# Side-chain chemistry of a minibinder against a hydrogenase maturation protease

This site on the Desulfobulbaceae hydrogenase maturation protease posed a mixed chemical problem. Nonpolar helical surface lay beside loops bearing prolines, acidic side chains and exposed backbone, so a binder had to cover greasy patches without leaving buried polar groups unpaired.

Target sequence: MLARIICIGNPFIAADAAGPMVYGILAGCPLPASVNLVDGGLAGLRLLPLFEGCNQVIVVDAVEGFRADPGVIILDPATMPSAPVDYGHQAGLAYLLQAIPHILDPPVPEVVVVGIEGPATVPVCRQAARLCLDLVGSENGCPCRPESVSAG

Starting 67-residue minibinder: MKTYEEMTRLERAKAYALEEFRSAKTAEELADKEFAYMELLSAILDKADIREVMKEAAEELEEEAKQ

Structure prediction before any mutation:
């Protein structure tokens, strides 16, 4: 059973750096062999192979318009506003994610988005990283860098 | 006769795209969906094949609209 966490974003642009920051946090954690962490970069169409050979995919990305206040949210790709051509990334990513499960060779993974709304601060990104681990069934509180806190 | 599991990735992509094309309400929306399909095909196929596959889908859509 393989889960894949794909972090998306442009680390050069502050508003789009949440995914890269979460990647950095998770890369510093010991991850189960059943969890594969990937830096997806800005890989729109190149995401397709990353959905094969796994049962679960978590996509981590900066989002806008889903929360009134900064924070982390779990989104179902099927419910996200989408557009077939969107230079702003979010709606175009949603469109691709909505298409991918209809195209992939079986088995088709379950896909969720862990979205970060607002500033990609260390506490918020650490919360997102913990949520990713909870979603893939990791029962540990990843001991992230200084001041990381286990769920308990 | 073919189930989802028996279809090739290309056959699935075409089926999905045709549903998207049928849902378009304007020429601009259709063009956007055709572009998205072309981008998806570029992840699956060589460039020479993309042009032919796009033409096939357009012809099927036109035939379905006639009946």
């Amino acid at each position: 059973m393989l889960a894949r966490i794909i972090c998306i974003g442009n680390p050069f642009i502050a508003a789009d750096a949440a995914g890269p920051m979460v990647y950095g946090i998770l890369a510093g954690c010991p991850l189960p062999a059943s969890v594969n962490l990937v830096d997806g970069g800005l890989a729109g169409l190149r995401l397709l192979p990353l959905f094969e050979g796994c049962n679960q995919v978590i996509v981590v990305d900066a989002v806008e318009g889903f929360r009134a206040d900064p924070g982390v949210i779990i989104l179902d790709p099927a419910t996200m506003p989408s557009a077939p051509v969107d230079y702003g990334h979010q709606a175009g990513l949603a469109y691709l994610l909505q298409a991918i499960p209809h195209i992939l060779d079986p088995p088709v993974p379950e896909v969720v988005v862990v979205g970060i709304e607002g500033p990609a601060t260390v506490p918020v990104c650490r919360q997102a990283a913990r949520l990713c681990l909870d979603l893939v069934g990791s029962e540990n509180g990843c001991p992230c860098r200084p001041e990381s806190v286990s769920a308990g | 006769m073919k189930t989802y599991e028996e279809m090739t990735r290309l056959e699935r992509a075409k089926a999905y795209a045709l549903e998207e094309f049928r849902s378009a309400k304007t020429a601009e929306e259709l063009a956007d969906k055709e572009f998205a399909y072309m981008e998806l095909l570029s992840a699956i196929l060589d460039k020479a094949d993309i042009r032919e596959v796009m033409k096939e889908a357009a012809e099927e859509l036109e035939e379905e609209a006639k009946q």

Every structure and effect on binding here is a computed prediction, presumably a reasonable estimate but never measured.

Each candidate was made from, and compared with, the incumbent, meaning the best design up to that point.

## R12E

R12E, in the binder's first helix, was computed to be strongly unfavorable. The arginine had rested against target H102 and I103, hydrogen-bonded to the backbone of I103 and L104, and formed a salt bridge with D105. With glutamate, the binder could not be placed reliably. A carboxylate cannot donate those hydrogen bonds and would probably repel D105.

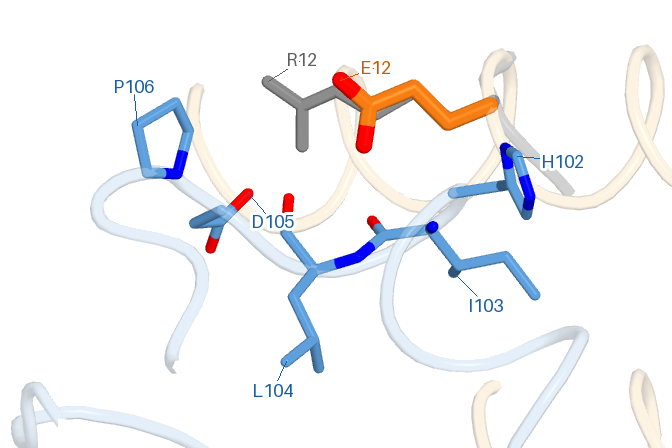
R12E overlaid on the earlier pose, with the old side chain gray, the new one orange and target H102 through P106 blue. Each close-up shows one of several predicted models, with close polar atoms joined by dashes; the description keeps to bonds found in a majority of the models.

## R12I and I44F

Combining R12I with the loop replacement I44F was expected to reduce affinity sharply. No trustworthy complex emerged. Isoleucine could supply none of the arginine's polar bonds, while phenylalanine enlarged a residue that had only grazed target L48 and I103. Their effects could not be separated here.

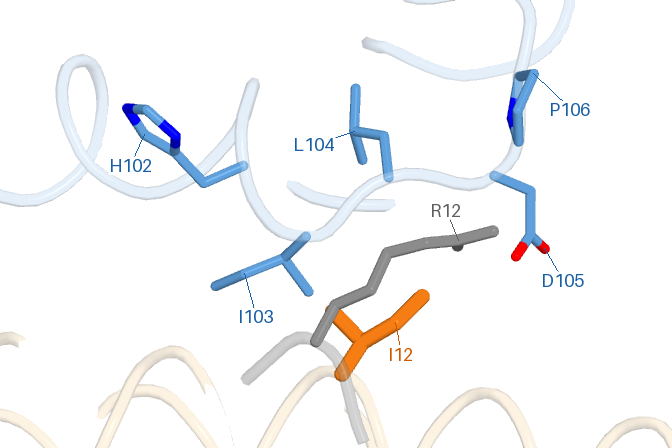
R12I superimposed on the earlier pose beside target H102 through P106.

## Y16E

Y16E, in the first helix, was computed to be unfavorable. Tyrosine had lain against target A99 and H102, whereas the glutamate candidate had no dependable placement. A small charged group was presumably a poor substitute for a ring covering a methyl group and an imidazole.

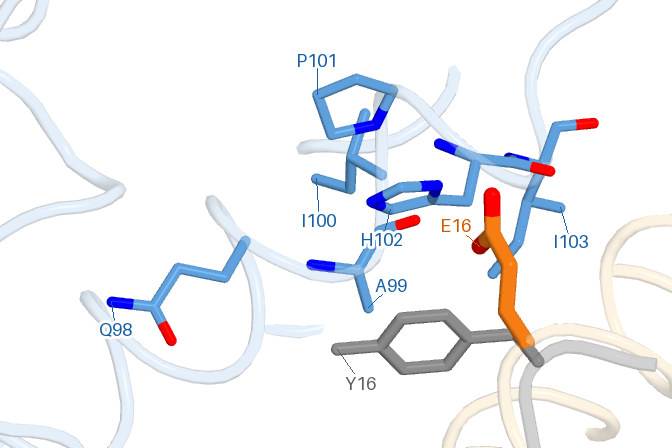
Y16E overlaid on the earlier pose near target Q98 through I103.

## K33L

K33L, in the second helix, left predicted affinity essentially unchanged. Leucine met target P84 as lysine had, suggesting that either hydrocarbon chain could serve in this pose. Elsewhere, gains such as binder L40 meeting target L96 came with mostly reduced packing around target I103. The starting design remained the incumbent.

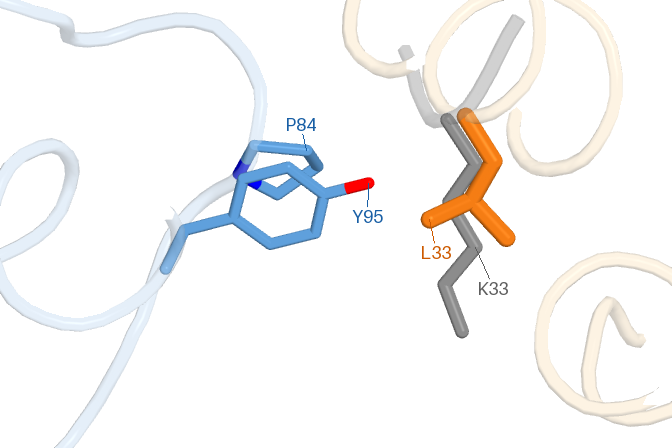
K33L with target P84 and Y95.

## Y16L

The replacement Y16L was expected to reduce affinity. The ring's packing on target A99 and H102 gave way to an uncertain binding mode. Since both leucine and glutamate fell short, the position seemed to need the reach or flat face of a ring, beyond simple hydrophobicity.

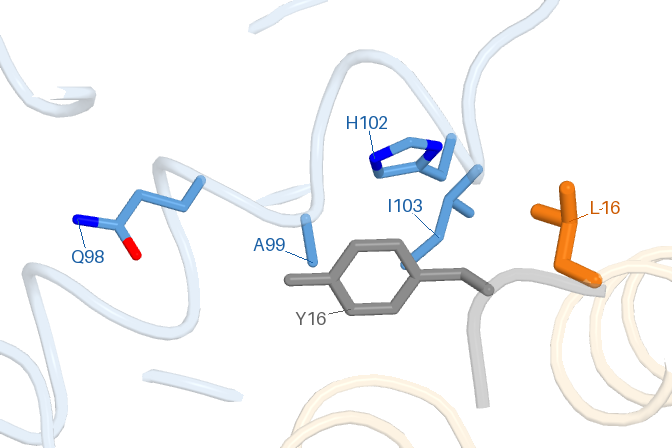
Y16L beside target Q98, A99, H102 and I103.

## L40E

In the second helix, L40E was computed to be highly unfavorable. Leucine had made a nonpolar contact with target I103, and the candidate could not be docked with confidence. The likely cost was stripping water from a carboxylate on a surface offering no compensating charge.

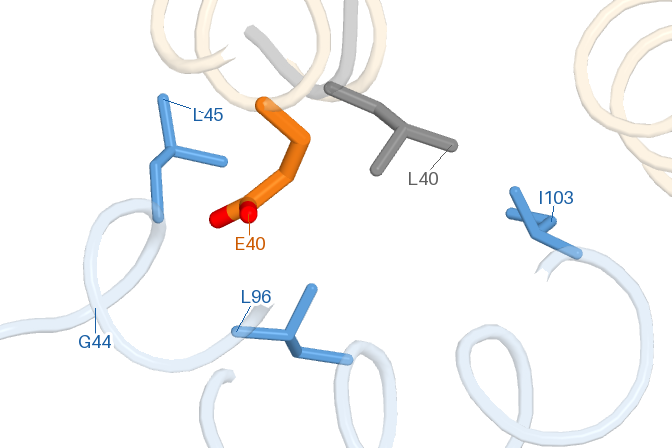
L40E laid onto the earlier pose among target G44, L45, L96 and I103.

## R12E and E20G

Together, R12E and E20G were expected to reduce affinity greatly. The pose became unreliable once the first helix lost both the arginine that paired with target D105 and the glutamate that hydrogen-bonded to target Y95. R12E had been very costly alone, so this said little about glycine.

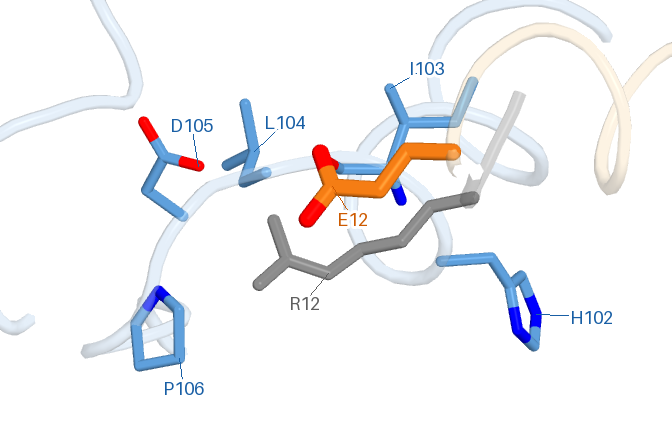
R12E from the double replacement, overlaid on the earlier pose near target H102 through P106.

## S42W

S42W, late in the second helix, was computed to be roughly neutral. Serine had brushed target L45, while tryptophan leaned on R46. Binder A43 and I44 gained packing with target L48, but binder A13 lost target I103. The added contact brought no clear predicted benefit, and the replacement was not kept.

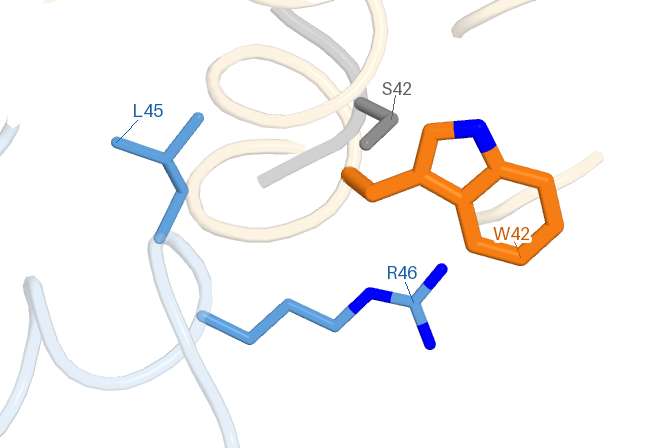
S42W next to target L45 and R46.

## A13K

For A13K, in the first helix, the computed effect was unfavorable. Alanine's methyl group had sat against target I103, and lysine left the binder's position uncertain. A long, charged side chain probably fitted poorly so close to a nonpolar residue.

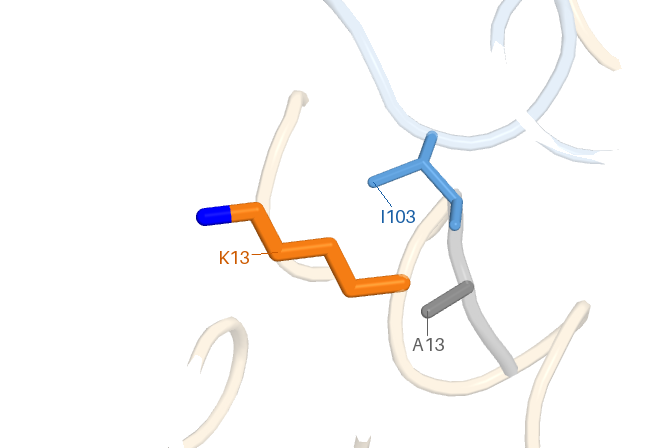
A13K beside target I103.

## E5R

E5R, in the binder's N-terminal loop, was expected to enhance affinity substantially, and this candidate became the incumbent. Both side chains contacted target P106, so the differences lay nearby. Binder Y4, R9 and Y16 gained packing with target P101, D105 and I103, respectively. Binder R9 and A13 eased away from target I103, and binder R12 lost its bond to the target L104 backbone.

Reversing the charge may have suited a region containing target E52 and D105, although the new arginine formed no salt bridge itself.

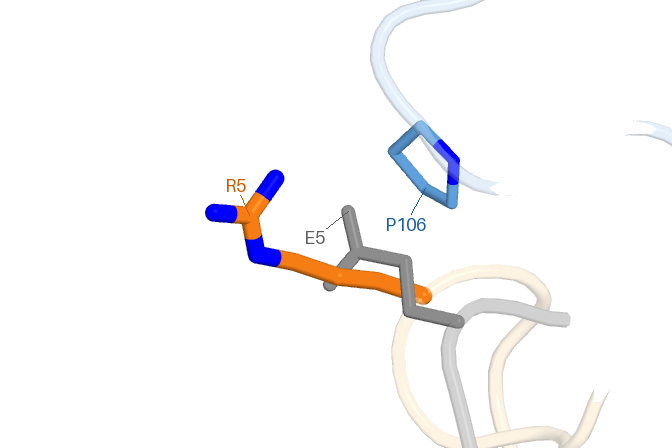
E5R with target P106.

## Y16F and Y37D

Y16F with Y37D, one in each helix, was computed to be unfavorable. Phenylalanine retained target A99, H102 and I103 and added Y95. Aspartate kept the backbone hydrogen bond from binder position 37 to target Y95 and added another bond to it, while binder R9 lost packing against target D105. These contacts did not readily explain the decline, and neither replacement was tested alone.

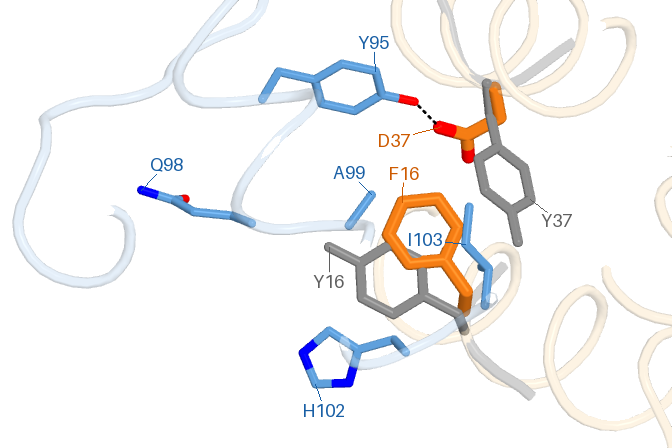
Y16F and Y37D with target Y95, Q98, A99, H102 and I103.

## K33L on the E5R background

Made in the incumbent carrying E5R, K33L was expected to reduce affinity markedly. Lysine had only skimmed target P84 and Y95, yet leucine yielded no credible pose. Such light contacts did not account for the loss. The earlier neutral result evidently did not transfer between backgrounds.

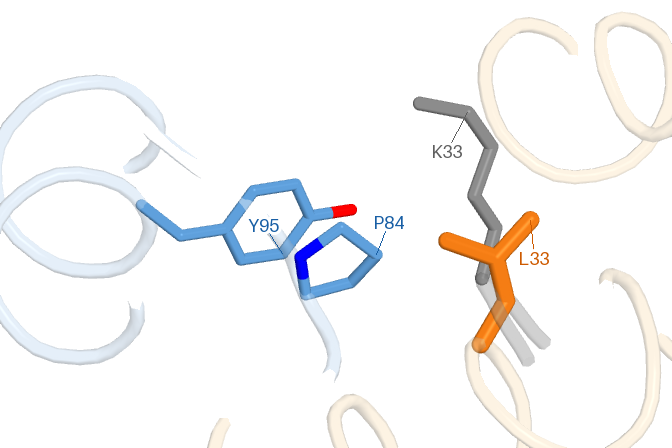
K33L near target P84 and Y95.

## A13S

A13S made no appreciable difference to predicted affinity and was not retained. Serine, like alanine in this incumbent, just reached target I103. Set beside the lysine result, this suggested that the position tolerated some polarity if the side chain stayed small.

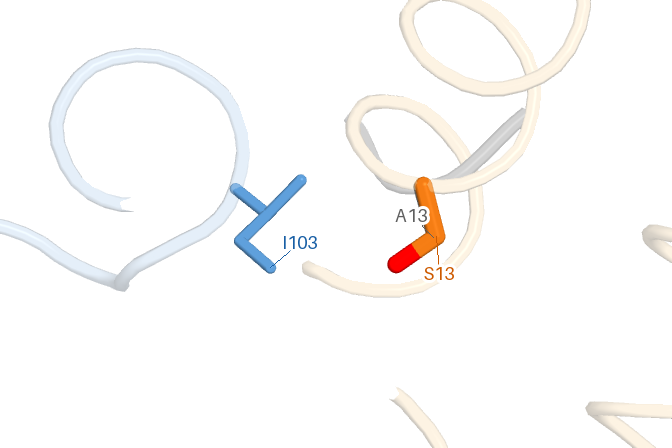
A13S alongside target I103.

## R12K and D32E

The pair R12K and D32E was computed to be strongly unfavorable. Arginine had contacted target I103 and paired with D105, while the second-helix aspartate lay against target V85. Although both charges were preserved, no reliable complex was found. Lysine may have lacked arginine's bonding geometry, but the longer acid could also have been responsible.

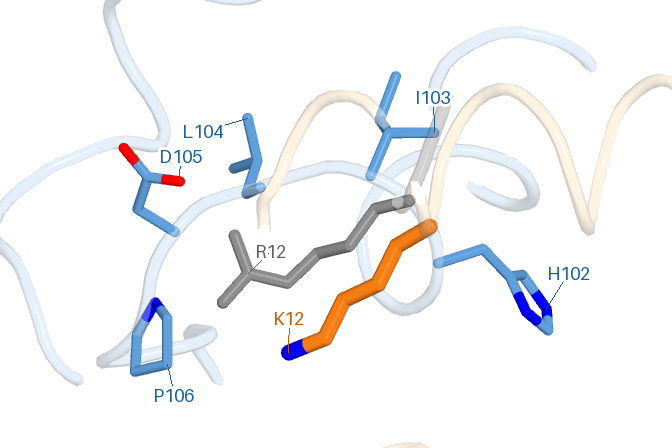
R12K superimposed on the earlier pose with target H102 through P106.

## A43G

A43G, in the loop after the second helix, was computed to be favorable and joined E5R in the incumbent. Alanine had pressed against target P49, which glycine scarcely reached, and neighboring binder I44 gained contact with target L104. Removing the methyl group, or freeing the backbone, may have let the loop settle closer.

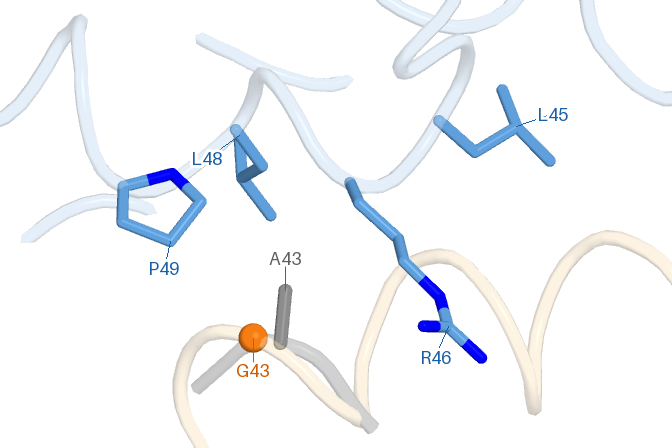
A43G with target L45, R46, L48 and P49.

## E20Q and I44Y

E20Q together with I44Y was expected to enhance affinity, and both were carried forward. In the first helix, glutamine hydrogen-bonded to target Y95, which glutamate had by then only brushed. In the loop, tyrosine kept isoleucine's packing with target L48 and L104, exchanged I103 packing for E52, and hydrogen-bonded to the backbone of I103 and D105. Binder Y4 also gained a bond to the target I103 backbone, while binder L40 lost contact with that residue.

Tyrosine plausibly suited this boundary by offering a ring to the leucines and a hydroxyl to the backbone, but the credit belonged to the pair.

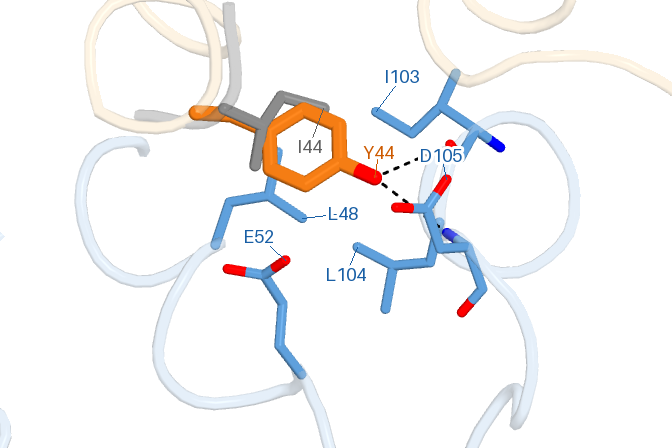
I44Y among target L48, E52, I103, L104 and D105.

## R12I

On its own, R12I was expected to reduce affinity severely. Arginine had lain along target I103 and P106 while pairing with D105, and isoleucine gave no convincing placement. Hydrocarbon alone apparently could not replace a long side chain ending in a positive charge.

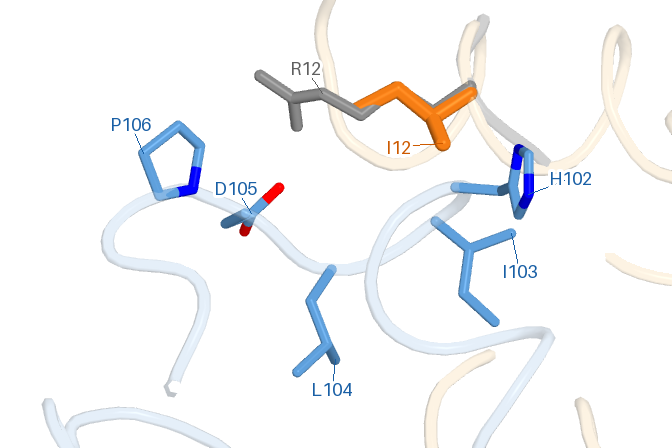
R12I laid onto the earlier pose near target H102 through P106.

## K33L and L40Y

K33L and L40Y, both in the second helix, were computed to be highly unfavorable together. Position 33 traded a glancing contact with target Y95 for packing on P84. At position 40, tyrosine kept target L45, Y95 and L96, lost L48, and hydrogen-bonded to the G92 backbone.

Binder Y44 gained packing with target I103, but binder E39 lost target L45, and binder Y4 lost both target V108 and its I103 backbone bond. The larger ring may have shifted the interface, although K33L had already been costly alone on one background.

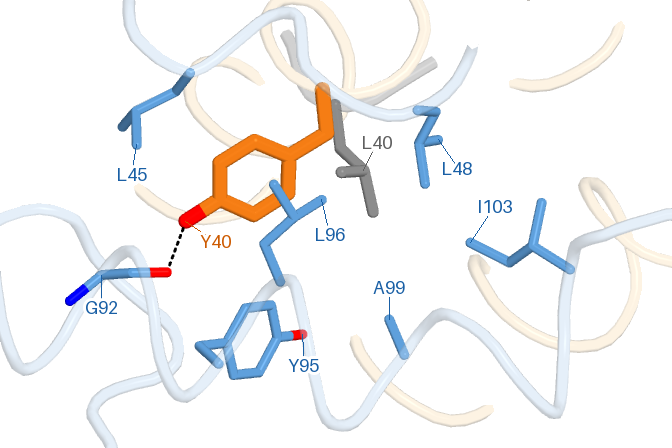
L40Y with target L45, L48, G92, Y95, L96, A99 and I103.

## E39Y

E39Y, in the second helix, was expected to reduce affinity greatly. Glutamate had rested on target L45, whereas tyrosine lay against R46. Binder R12 and Y44 gained hydrogen bonds to the target I103 backbone and E52, respectively. However, binder Q20 lost its bond to target Y95, and binder Y4 lost target V108 and its I103 backbone bond. Accommodating the ring may have disturbed these distant contacts.

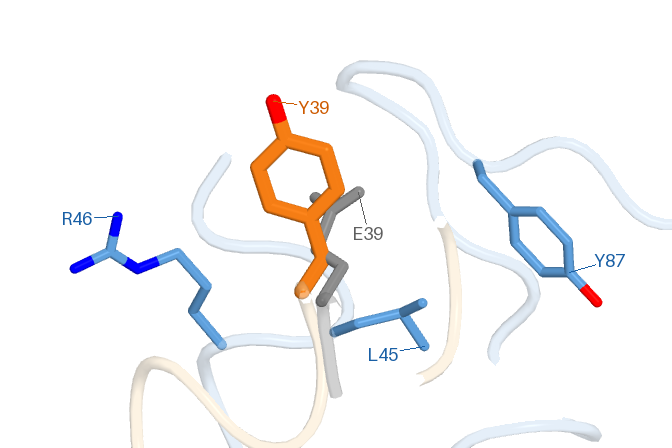
E39Y beside target L45, R46 and Y87.

## The design carrying E5R, E20Q, A43G and I44Y

The best design combined these four replacements. It was computed to be far more favorable than the start, with a confidently predicted interface.

Final sequence: MKTYREMTRLERAKAYALEQFRSAKTAEELADKEFAYMELLSGYLDKADIREVMKEAAEELEEEAKQ

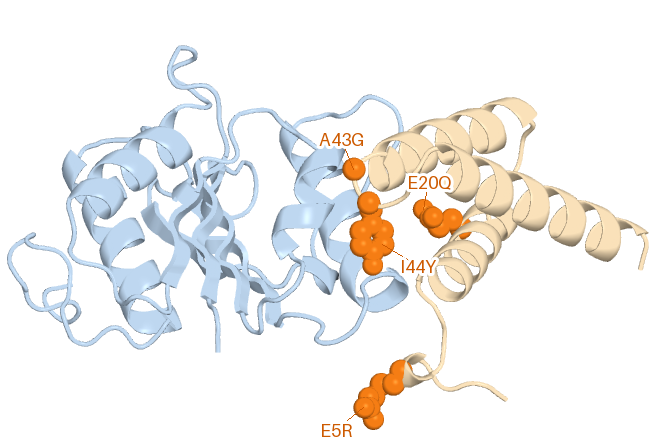
The whole final complex, with the target pale blue, the binder pale orange and side chains differing from the start as orange spheres.

## What the target wanted from a binder

The predictions favored positive charge and hydrogen-bond donors around the target's D105 loop. Binder R12 paired with D105, and every candidate replacing it fared far worse. Binder R9 bridged target E52 and D105, and binder Y4 bonded to the nearby backbone, though neither was varied. Arginine was much preferred to glutamate at binder position 5.

Against the target's helices, the predictions favored tyrosine at binder position 16, leucine at 40 and a small residue at 13. Glycine suited position 43, and glutamine at 20 with tyrosine at 44 helped as a pair.

They argued against glutamate at binder positions 12, 16 and 40, isoleucine at 12, lysine at 13, leucine at 16 and tyrosine at 39. Leucine at 33 was neutral at best, and tyrosine at 40 remained suspect. New contacts alone were a poor guide to predicted affinity, especially when established ones were lost elsewhere.